A lysine stands out on an otherwise largely greasy helix of this target, inviting a binder to combine oily packing with a well-placed negative charge. The target is an SRPBCC family protein from an unclassified *Sagittula*, and the binder is a 74-residue minibinder. Every structure and every effect on binding described here was computed with a structure prediction model, not measured at the bench, so whether any of these designs really binds is unknown.

Target sequence: MTLTIRKSVMLSASKDTVWDHLTRAELLGKWFNPARADLSEGQPYELYNAANDNTLCWGTVEKLSPKDHMRWSFTVSPLNGTMTTVTWDLETVPGGTQLSLVHSGLPEGAEDFAVVLGFDKGWHEFMGRLHEIDKMGLPTPCHELT

Starting binder sequence: MELELEPVENDDDYPYAYAAELFKGYSFEELIELGKENGFTDKEIDTLKFFRDMLSDEDIDEYYNKFYLLIKNQ

Structure prediction before any mutation:
């Protein structure tokens, strides 16, 4: 049996804007960690610490349904090669977008309690950061210079 | 066990706030040494160091304190 973490947050931004903050390398860095490249289906990804260039988490974008759903395989060094699954789901709701995260496949043993608690704390704080930025108005991506 | 948390909004982080008071003023190195004295394994110590690089100083204190209380209340 494995553990699952579930989080959700209500955002005022549209699905388009929320989606860009999950898939664009630089926009991920505004609330979570920047990616080395924009996320695309079937490709490996790495999120990294911009201060020292160390890779923090990595895996493959296994499924990507634009503006609706994304699934990552996901691991970090403390998982010692164990791959987990992160799914993101966006739903239009009155007043904006509900963003839901499910992080599954987490190890159940006592020797892994620290990493599981670390994920629980981290998702709580980072999704809370996204929520706080949304209160100020998430930037609409602008690809061209203005 | 299934860890499931509610949306981040309007919540008082009461359990985290209480835990943060336990080791207020400890440096991360002091927290590591305290953990070793209280039976944290090398794997647990390495995991704490990993999350130190991801979390702010305030968030790492809350994380450590929650983990410490979990272990002591086994």
């Amino acid at each position: 049996m494995t553990l699952t973490i579930r989080k959700s947050v209500m955002l005022s931004a549209s699905k388009d804007t929320v989606w860009d903050h999950l898939t664009r390398a630089e926009l991920l860095g505004k609330w979570f960690n920047p990616a080395r490249a924009d996320l695309s289906e079937g490709q490996p990804y790495e999120l990294y610490n911009a201060a020292n260039d160390n890779t923090l988490c990595w895996g493959t974008v296994e499924k990507l349904s634009p503006k609706d759903h994304m699934r990552w395989s996901f691991t970090v060094s403390p998982l010692n090669g164990t791959m987990t699954t992160v799914t993101w789901d966006l739903e239009t709701v009155p007043g904006g977008t509900q963003l839901s995260l499910v992080h599954s496949g987490l190890p159940e043993g006592a020797e892994d309690f620290a990493v599981v608690l670390g994920f629980d704390k981290g998702w709580h704080e980072f999704m809370g950061r996204l929520h706080e930025i949304d209160k100020m108005g998430l930037p609409t991506p602008c690809h061209e210079l203005t | 066990m299934e860890l499931e948390l509610e949306p981040v909004e309007n919540d008082d982080d009461y359990p985290y706030a209480y835990a943060a008071e336990l080791f207020k003023g400890y440096s991360f190195e002091e927290l590591i040494e305290l953990g070793k004295e209280n039976g944290f394994t090398d794997k647990e110590i390495d995991t704490l160091k990993f999350f130190r690089d991801m979390l702010s100083d305030e968030d790492i204190d809350e994380y450590y304190n929650k983990f410490y209380l979990l272990i002591k209340n086994q």

The lysine is Lys121. Its helix also presents the target's Phe113, Ala114, Val115, Leu117 and Gly118, with the acidic Glu125 one turn beyond Lys121. Nearby lie an oily patch (Leu56, Val76, Pro78), a cluster of asparagines (Asn49, Asn52, Asn54) and the acidic Asp112.

In the starting model, the binder covered this surface with two helices. Helix 3 set Phe50 against the oily patch, Phe51 against Val115, Gly118 and Phe119, and Lys43 in a salt bridge with Asp112. Helix 4 placed Asp59 and Glu62 beside Lys121, and Tyr63, Phe67 and Leu70 along the greasy helix. The binder's N-terminal loop ran past the target's first strand. Each mutant below was compared with the best design so far, called the baseline.

## Mutant 1: N-terminal loop and helix 4

Leu3Gln + Leu5Trp + Asp59His + Glu62His changed two loop residues and two acids on helix 4. The combination was a poorer predicted binder, and the baseline was kept. Before the edits, Leu3 and Leu5 lay against the target's Ile5 and Lys7, while Asp59 and Glu62 both formed salt bridges with Lys121, despite sitting near the like-charged Glu125. The mutant's placement was too uncertain for its new contacts to be read. Losing both acids beside Lys121 may have hurt, but the four edits cannot be separated.

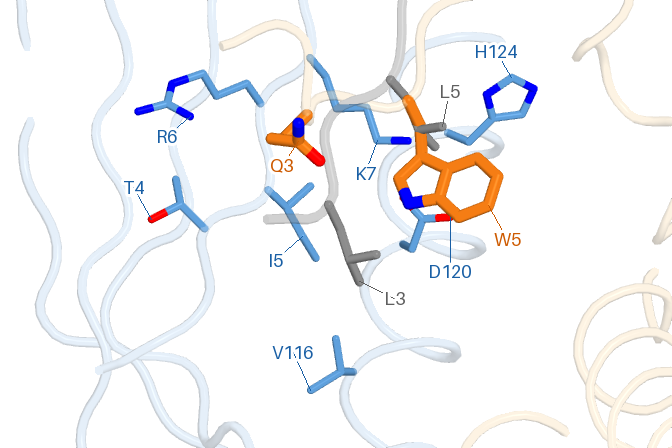
Close-up of Leu5Trp and Leu3Gln near the target's Ile5, Arg6 and Lys7, with old side chains gray, new ones orange and target residues blue. Here and below, any dashes link polar atoms that lie close in one sampled model; the text goes by what most predictions agree on, which may be fewer bonds.

## Mutant 2: position 63

Tyr63Leu replaced an aromatic residue in helix 4 with a smaller, wholly greasy one. Its predicted effect was positive, and it became the new baseline. Tyr63 had packed against Leu117 and Gly118, and its side chain had hydrogen-bonded to the backbone of Ala114. Leu63 gave up that bond but kept the packing, perhaps because a purely nonpolar side chain suits this greasy stretch.

The binder also shifted. Its Glu44 now met Ala114 and its Leu55 met Phe126, while Leu5 lost Lys7, Thr47 lost Pro78 and Phe51 lost Val115.

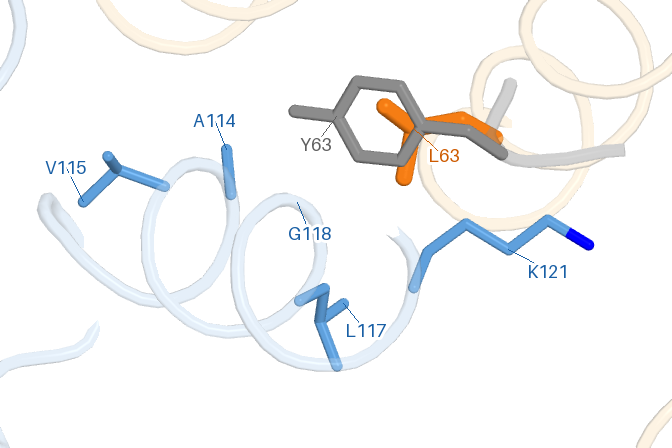
Close-up of Tyr63Leu, with the target's Ala114, Leu117 and Gly118 among the residues drawn.

## Mutant 3: position 4

Glu4Asp shortened an acidic side chain in the N-terminal loop. It was predicted to be tolerated, with no real change, so the baseline stayed. Neither Glu4 nor Asp4 held a lasting contact with the target. The edit also preserved the negative charge, so little difference would be expected.

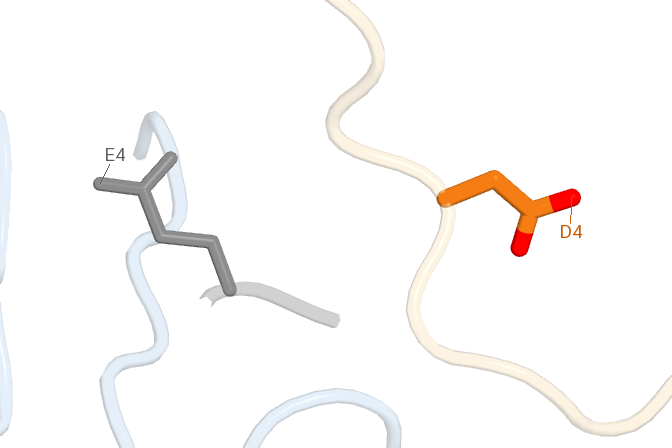
Close-up of Glu4Asp, with no target residue close enough to be drawn.

## Mutant 4: position 46

Asp46Ile put a greasy side chain in place of an acid on helix 3. Predicted affinity was essentially unchanged, and the edit was not carried forward. Asp46 had only grazed Pro78, whereas Ile46 settled against it, as a nonpolar side chain might. Elsewhere, the binder's Glu2 gained a salt bridge with the target's Arg6. The contacts do not explain why these additions brought no predicted gain.

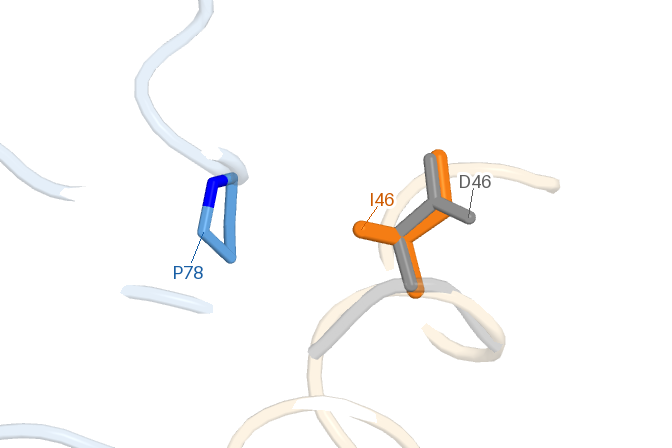
Close-up of Asp46Ile beside the target's Pro78.

## Mutant 5: position 50

Phe50Leu exchanged an aromatic side chain on helix 3 for a smaller aliphatic one. The model saw no meaningful difference, and the baseline kept Phe50. Both residues packed against Leu56, Val76 and Pro78. This oily patch appears to accept either greasy shape. Small changes nearby brought Lys43 against Asp112 and Asp46 against Pro78.

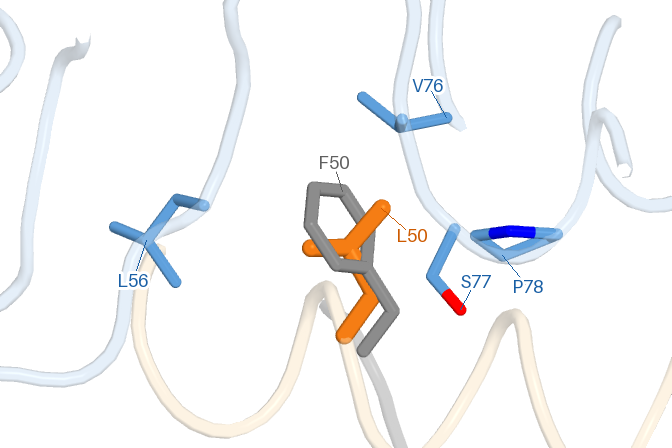
Close-up of Phe50Leu against the target's Leu56, Val76 and Pro78.

## Mutant 6: position 3

Leu3Phe enlarged a greasy side chain in the N-terminal loop. The edit was predicted to be neutral, leaving the baseline as it was. By this stage Leu3 had no lasting target contact, and Phe3 found none either. Extra aromatic surface can add little where there is nothing to pack against.

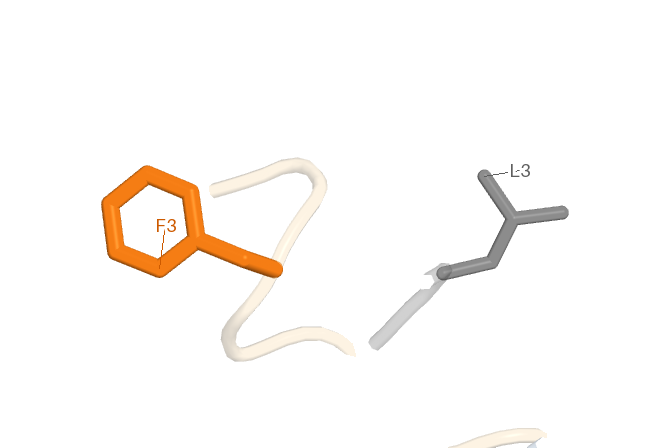
Close-up of Leu3Phe, with no target residue close enough to be drawn.

## Mutant 7: position 55

Leu55Tyr introduced a larger, partly polar side chain in the loop after helix 3. It was predicted to be strongly damaging, and the baseline was retained. Leu55 had nestled against Gly122, Glu125 and Phe126. With Tyr55, the model no longer placed the binder with confidence, so no replacement contacts can be described. The extra bulk or the hydroxyl group may have been unwelcome in this spot.

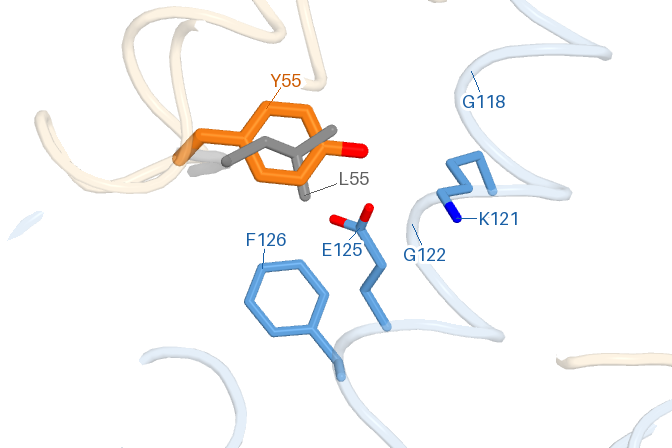
Close-up of Leu55Tyr beside the target's Gly122, Glu125 and Phe126.

## Mutant 8: position 4 again

Glu4Leu swapped the same loop acid for a greasy residue. Predicted affinity was again about level, so Glu4 remained in the baseline. Neither side chain made a lasting contact with the target. At this point, changing the charge and polarity here seemed to matter little.

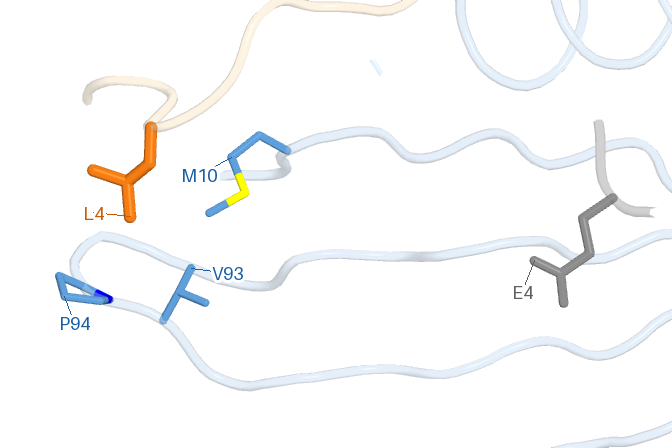
Close-up of Glu4Leu, with the target's Met10, Val93 and Pro94 drawn.

## Mutant 9: the loop and helix 3

Met1Leu + Glu6Asp + Lys43His + Met54Tyr combined two loop edits with two on helix 3. Together they carried a large predicted loss, and the baseline was unchanged. Met1 had no lasting contact and Glu6 only brushed Arg6. Lys43, however, held a salt bridge with Asp112, and Met54 packed against Phe32, Leu56 and Phe126. The mutant had no trustworthy placement. Histidine is a less dependable positive charge than lysine, which may have contributed, but the blame cannot be assigned to one edit.

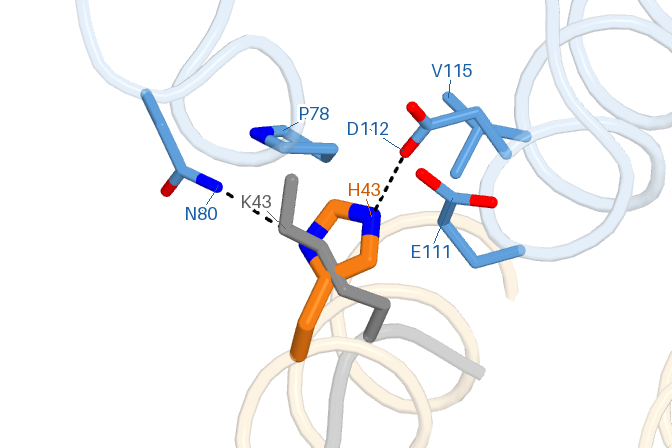
Close-up of Lys43His, with the target's Pro78, Glu111 and Asp112 among the residues drawn.

## Mutant 10: position 1

Met1Trp placed a large aromatic side chain at the start of the binder. It was predicted to be tolerated without benefit, so Met1 was kept. Neither version held a lasting contact with the target. Size alone evidently did not create a foothold there.

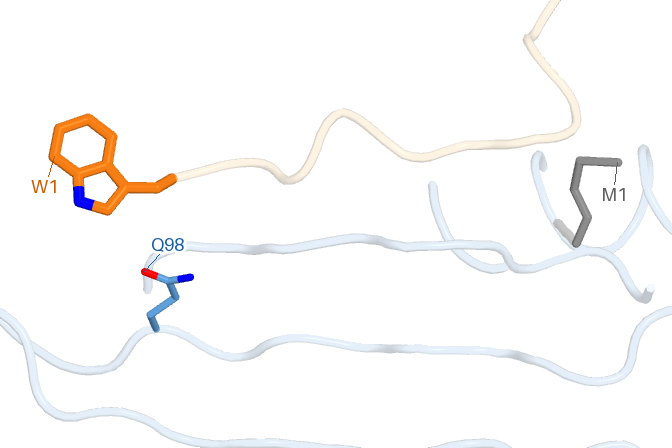
Close-up of Met1Trp, with the target's Gln98 drawn.

## Mutant 11: position 5

Leu5Trp enlarged a greasy residue in the N-terminal loop. The predicted effect was flat, and the baseline stood. Leu5 had packed against the target's Ile5 and formed a backbone-to-backbone hydrogen bond with Arg6; Trp5 kept neither contact. Their disappearance at so little predicted cost suggests that this loop contributed only weakly.

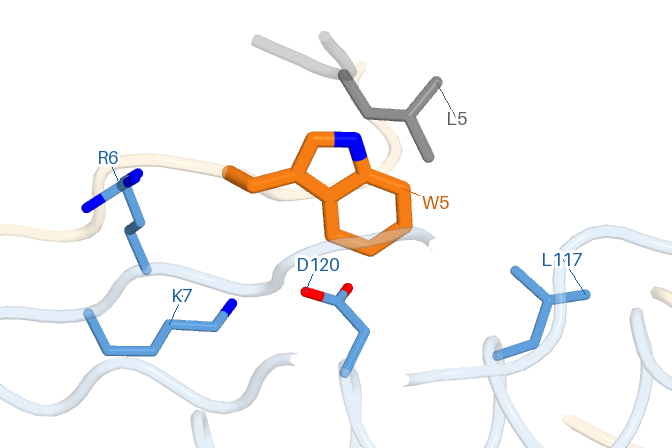
Close-up of Leu5Trp, with the target's Arg6, Lys7, Leu117 and Asp120 drawn.

## Mutant 12: position 53

Asp53Glu lengthened an acidic side chain on helix 3 while keeping its charge. This was a better predicted binder and became the new baseline. Asp53 had only skimmed Asn49, Asn52 and Leu56. Glu53 formed hydrogen bonds with Asn49, Asn52 and Asn54, and also packed against Leu56. The likely reason is reach: glutamate carries the same acidic group on a longer chain.

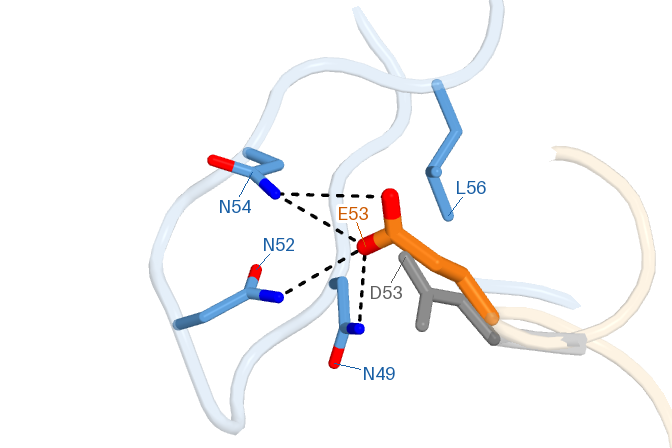
Close-up of Asp53Glu among the target's Asn49, Asn52, Asn54 and Leu56.

## Mutant 13: the loop and helix 3 again

Leu5Tyr + Glu6Ala + Lys43Phe + Phe50Trp altered two loop residues and two on helix 3. The combination was predicted to be far worse, leaving the baseline in place. Leu5 and Glu6 had no lasting contacts to lose. Lys43 had its salt bridge with Asp112, and Phe50 covered Leu56, Val76 and Pro78. The new placement could not be trusted. Removing the positive charge opposite Asp112 is one plausible cause, and the larger Trp50 is another; the mutant does not separate them.

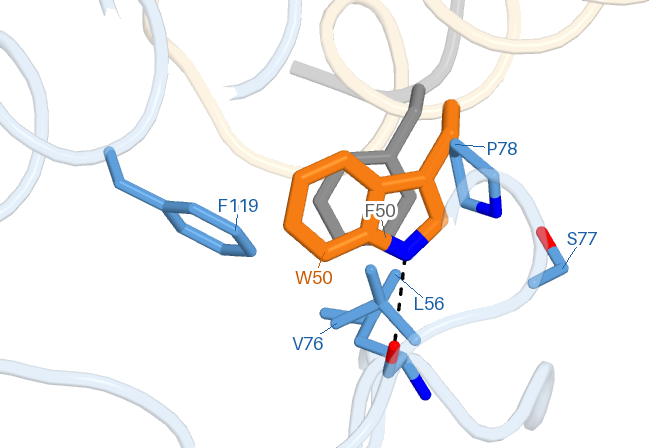
Close-up of Phe50Trp near the target's Leu56, Val76 and Pro78.

## Mutant 14: position 8

Val8Trp put a bulky aromatic residue in the N-terminal loop. Predicted affinity barely moved, and Val8 was retained. Neither side chain held a lasting contact with the target, which fits the lack of effect.

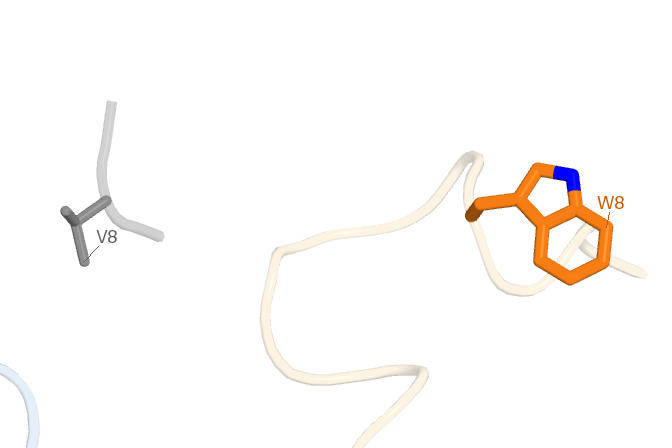
Close-up of Val8Trp, with no target residue close enough to be drawn.

## Mutant 15: position 67

Phe67Ile replaced an aromatic side chain on helix 4 with a more compact aliphatic one. The edit was predicted to be advantageous and was carried forward as the new baseline. Phe67 had packed against Ala114 and Leu117; Ile67 kept only Ala114. Meanwhile, the binder's Phe51 regained its contact with Val115. A smaller side chain may fit better beside Ala114, though the contact changes alone do not settle the matter.

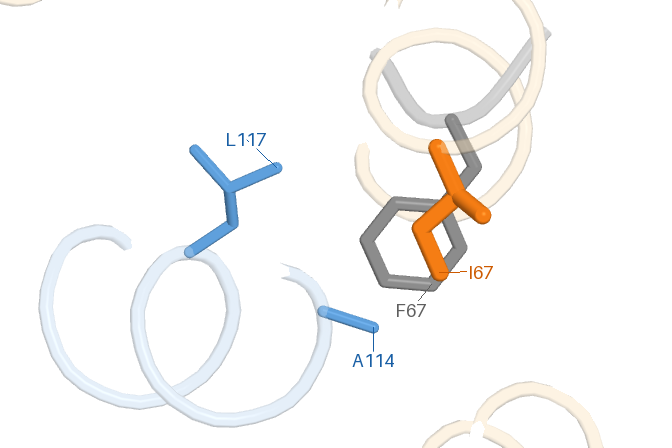
Close-up of Phe67Ile beside the target's Ala114 and Leu117.

## Mutant 16: four positions across the binder

Glu2Lys + Glu44Met + Asp59Ser + Leu70Val spanned the loop, helix 3 and helix 4. Together they gave a predicted gain and formed the new baseline. Lys2 made only slight contact with Thr4 and Arg6, where Glu2 had brushed Arg6. Met44 packed against Phe113 as well as Ala114, and Val70 kept Leu70's contact with Phe113.

Asp59 had paired with Lys121 but sat near the like-charged Glu125. Ser59 still packed against Lys121 and hydrogen-bonded to Glu125. Elsewhere, Met54's backbone bonded to Arg129, and Ser56 bonded to Glu125 through both backbone and side chain. Relief of the charge clash at Glu125 may have helped, but no single edit can claim the gain.

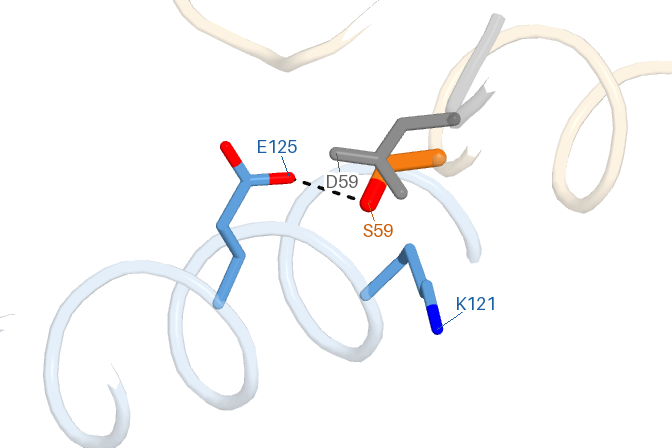
Close-up of Asp59Ser beside the target's Lys121 and Glu125.

## Mutant 17: position 66

Lys66Met traded a charged side chain on helix 4 for a greasy one. It was predicted to be neither better nor worse, and the baseline kept Lys66. Lys66 had lightly touched Leu117 and Asp120; Met66 packed against Leu117. Better greasy contact may have offset the loss of a positive charge near Asp120.

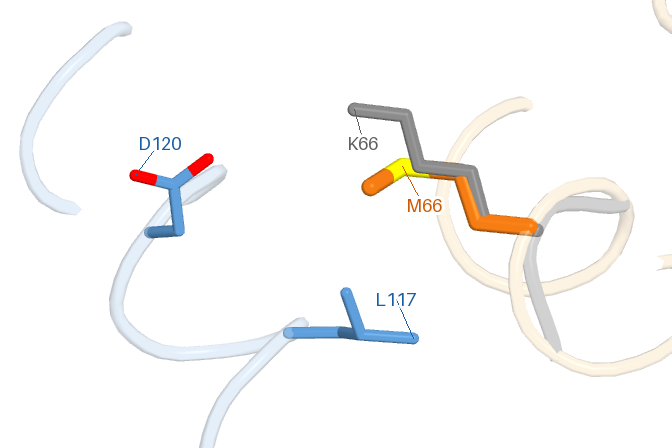
Close-up of Lys66Met beside the target's Leu117 and Asp120.

## Mutant 18: the loop, helix 3 and position 55

Leu3Met + Glu4Arg + Phe51Gly + Leu55Ile combined two N-terminal edits with two near the end of helix 3. The predicted effect was strongly negative, and the baseline was kept. Met3 moved onto His131, whereas Leu3 had grazed the target's Leu3 and Thr4. Arg4 lost Glu4's salt bridge with Arg6 and merely brushed Ser8. Gly51 lost all of Phe51's packing on Val115, Gly118 and Phe119, while Ile55 kept Glu125 and Phe126 but not Gly122.

The binder shifted, bringing Met54 against Cys57 and Lys66 near the like-charged Lys121. Loss of the large Phe51 side chain is a plausible contributor, but it was not tested alone.

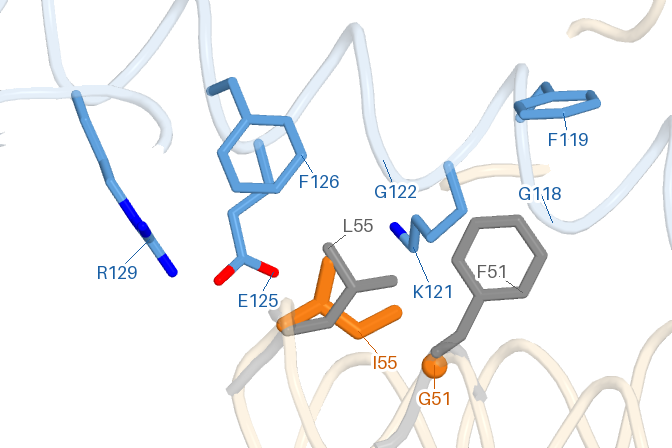
Close-up of Leu55Ile and Phe51Gly, with the target's Gly118, Phe119, Glu125 and Phe126 among the residues drawn.

## Mutant 19: position 8 again

Val8Phe tried a different aromatic residue in the N-terminal loop. Its predicted effect was negligible, so the baseline did not change. Neither Val8 nor Phe8 held a lasting contact. Lys66 came to rest against Leu117, without a noticeable predicted benefit.

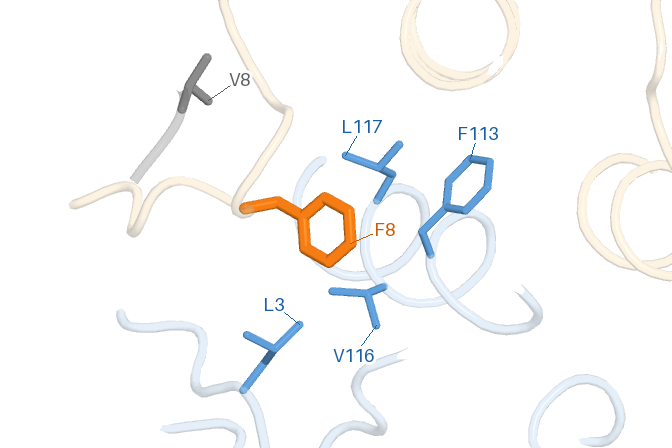
Close-up of Val8Phe, with the target's Leu3, Phe113, Val116 and Leu117 drawn.

## The best design and what the target wants

The best predicted binder was mutant 16, which also carried Tyr63Leu, Asp53Glu and Phe67Ile. It was predicted to be far better than the starting design.

Final binder sequence: MKLELEPVENDDDYPYAYAAELFKGYSFEELIELGKENGFTDKMIDTLKFFREMLSDESIDELYNKIYLVIKNQ

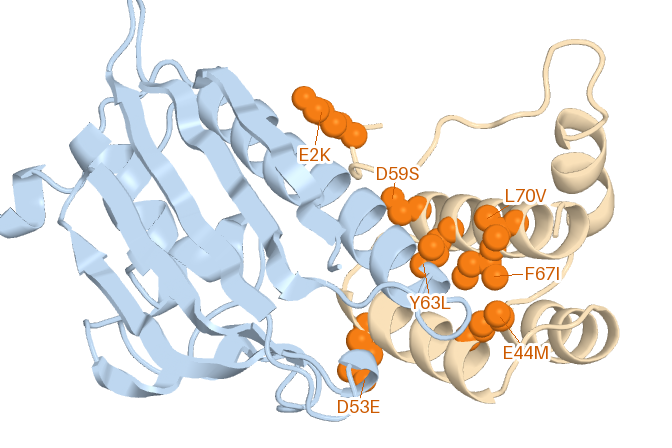
The whole final complex, with the target pale blue, the binder pale orange and the side chains that differ from the start shown as orange spheres.

The predictions favor a binder that keeps its main effort on helices 3 and 4 and the loop between them. Along the target's greasy helix, they favor compact aliphatic side chains: leucine at 63 and isoleucine at 67 each improved on an aromatic residue. Methionine at 44 and valine at 70 also fit this surface, although they were tested only together with other edits.

Position 50 needs a greasy side chain over Leu56, Val76 and Pro78; phenylalanine and leucine were predicted to be equivalent, while tryptophan appeared only in a failing combination. Phenylalanine at 51 is best kept, though the evidence against glycine is likewise confounded. Leucine at 55 deserves the most caution, since tyrosine alone was predicted to be strongly damaging.

Polar contacts need both the right charge and the right reach. Glutamate at 53 suits the asparagine cluster better than aspartate. Lysine at 43 is a sensible partner for Asp112, and both mutants that replaced it were predicted to be far worse, but always with other edits present. Near Lys121 and Glu125, the best design pairs glutamate at 62 with serine at 59, which avoids placing a second acid close to Glu125.

The N-terminal loop offers less leverage. Single edits at positions 1, 3, 4, 5 and 8 made no real predicted difference, even when they added large aromatic groups. Single edits at 46 and 66 were also neutral, despite new greasy contacts. The predictions therefore favor well-fitted side chains at the core of the interface over added bulk at its edges.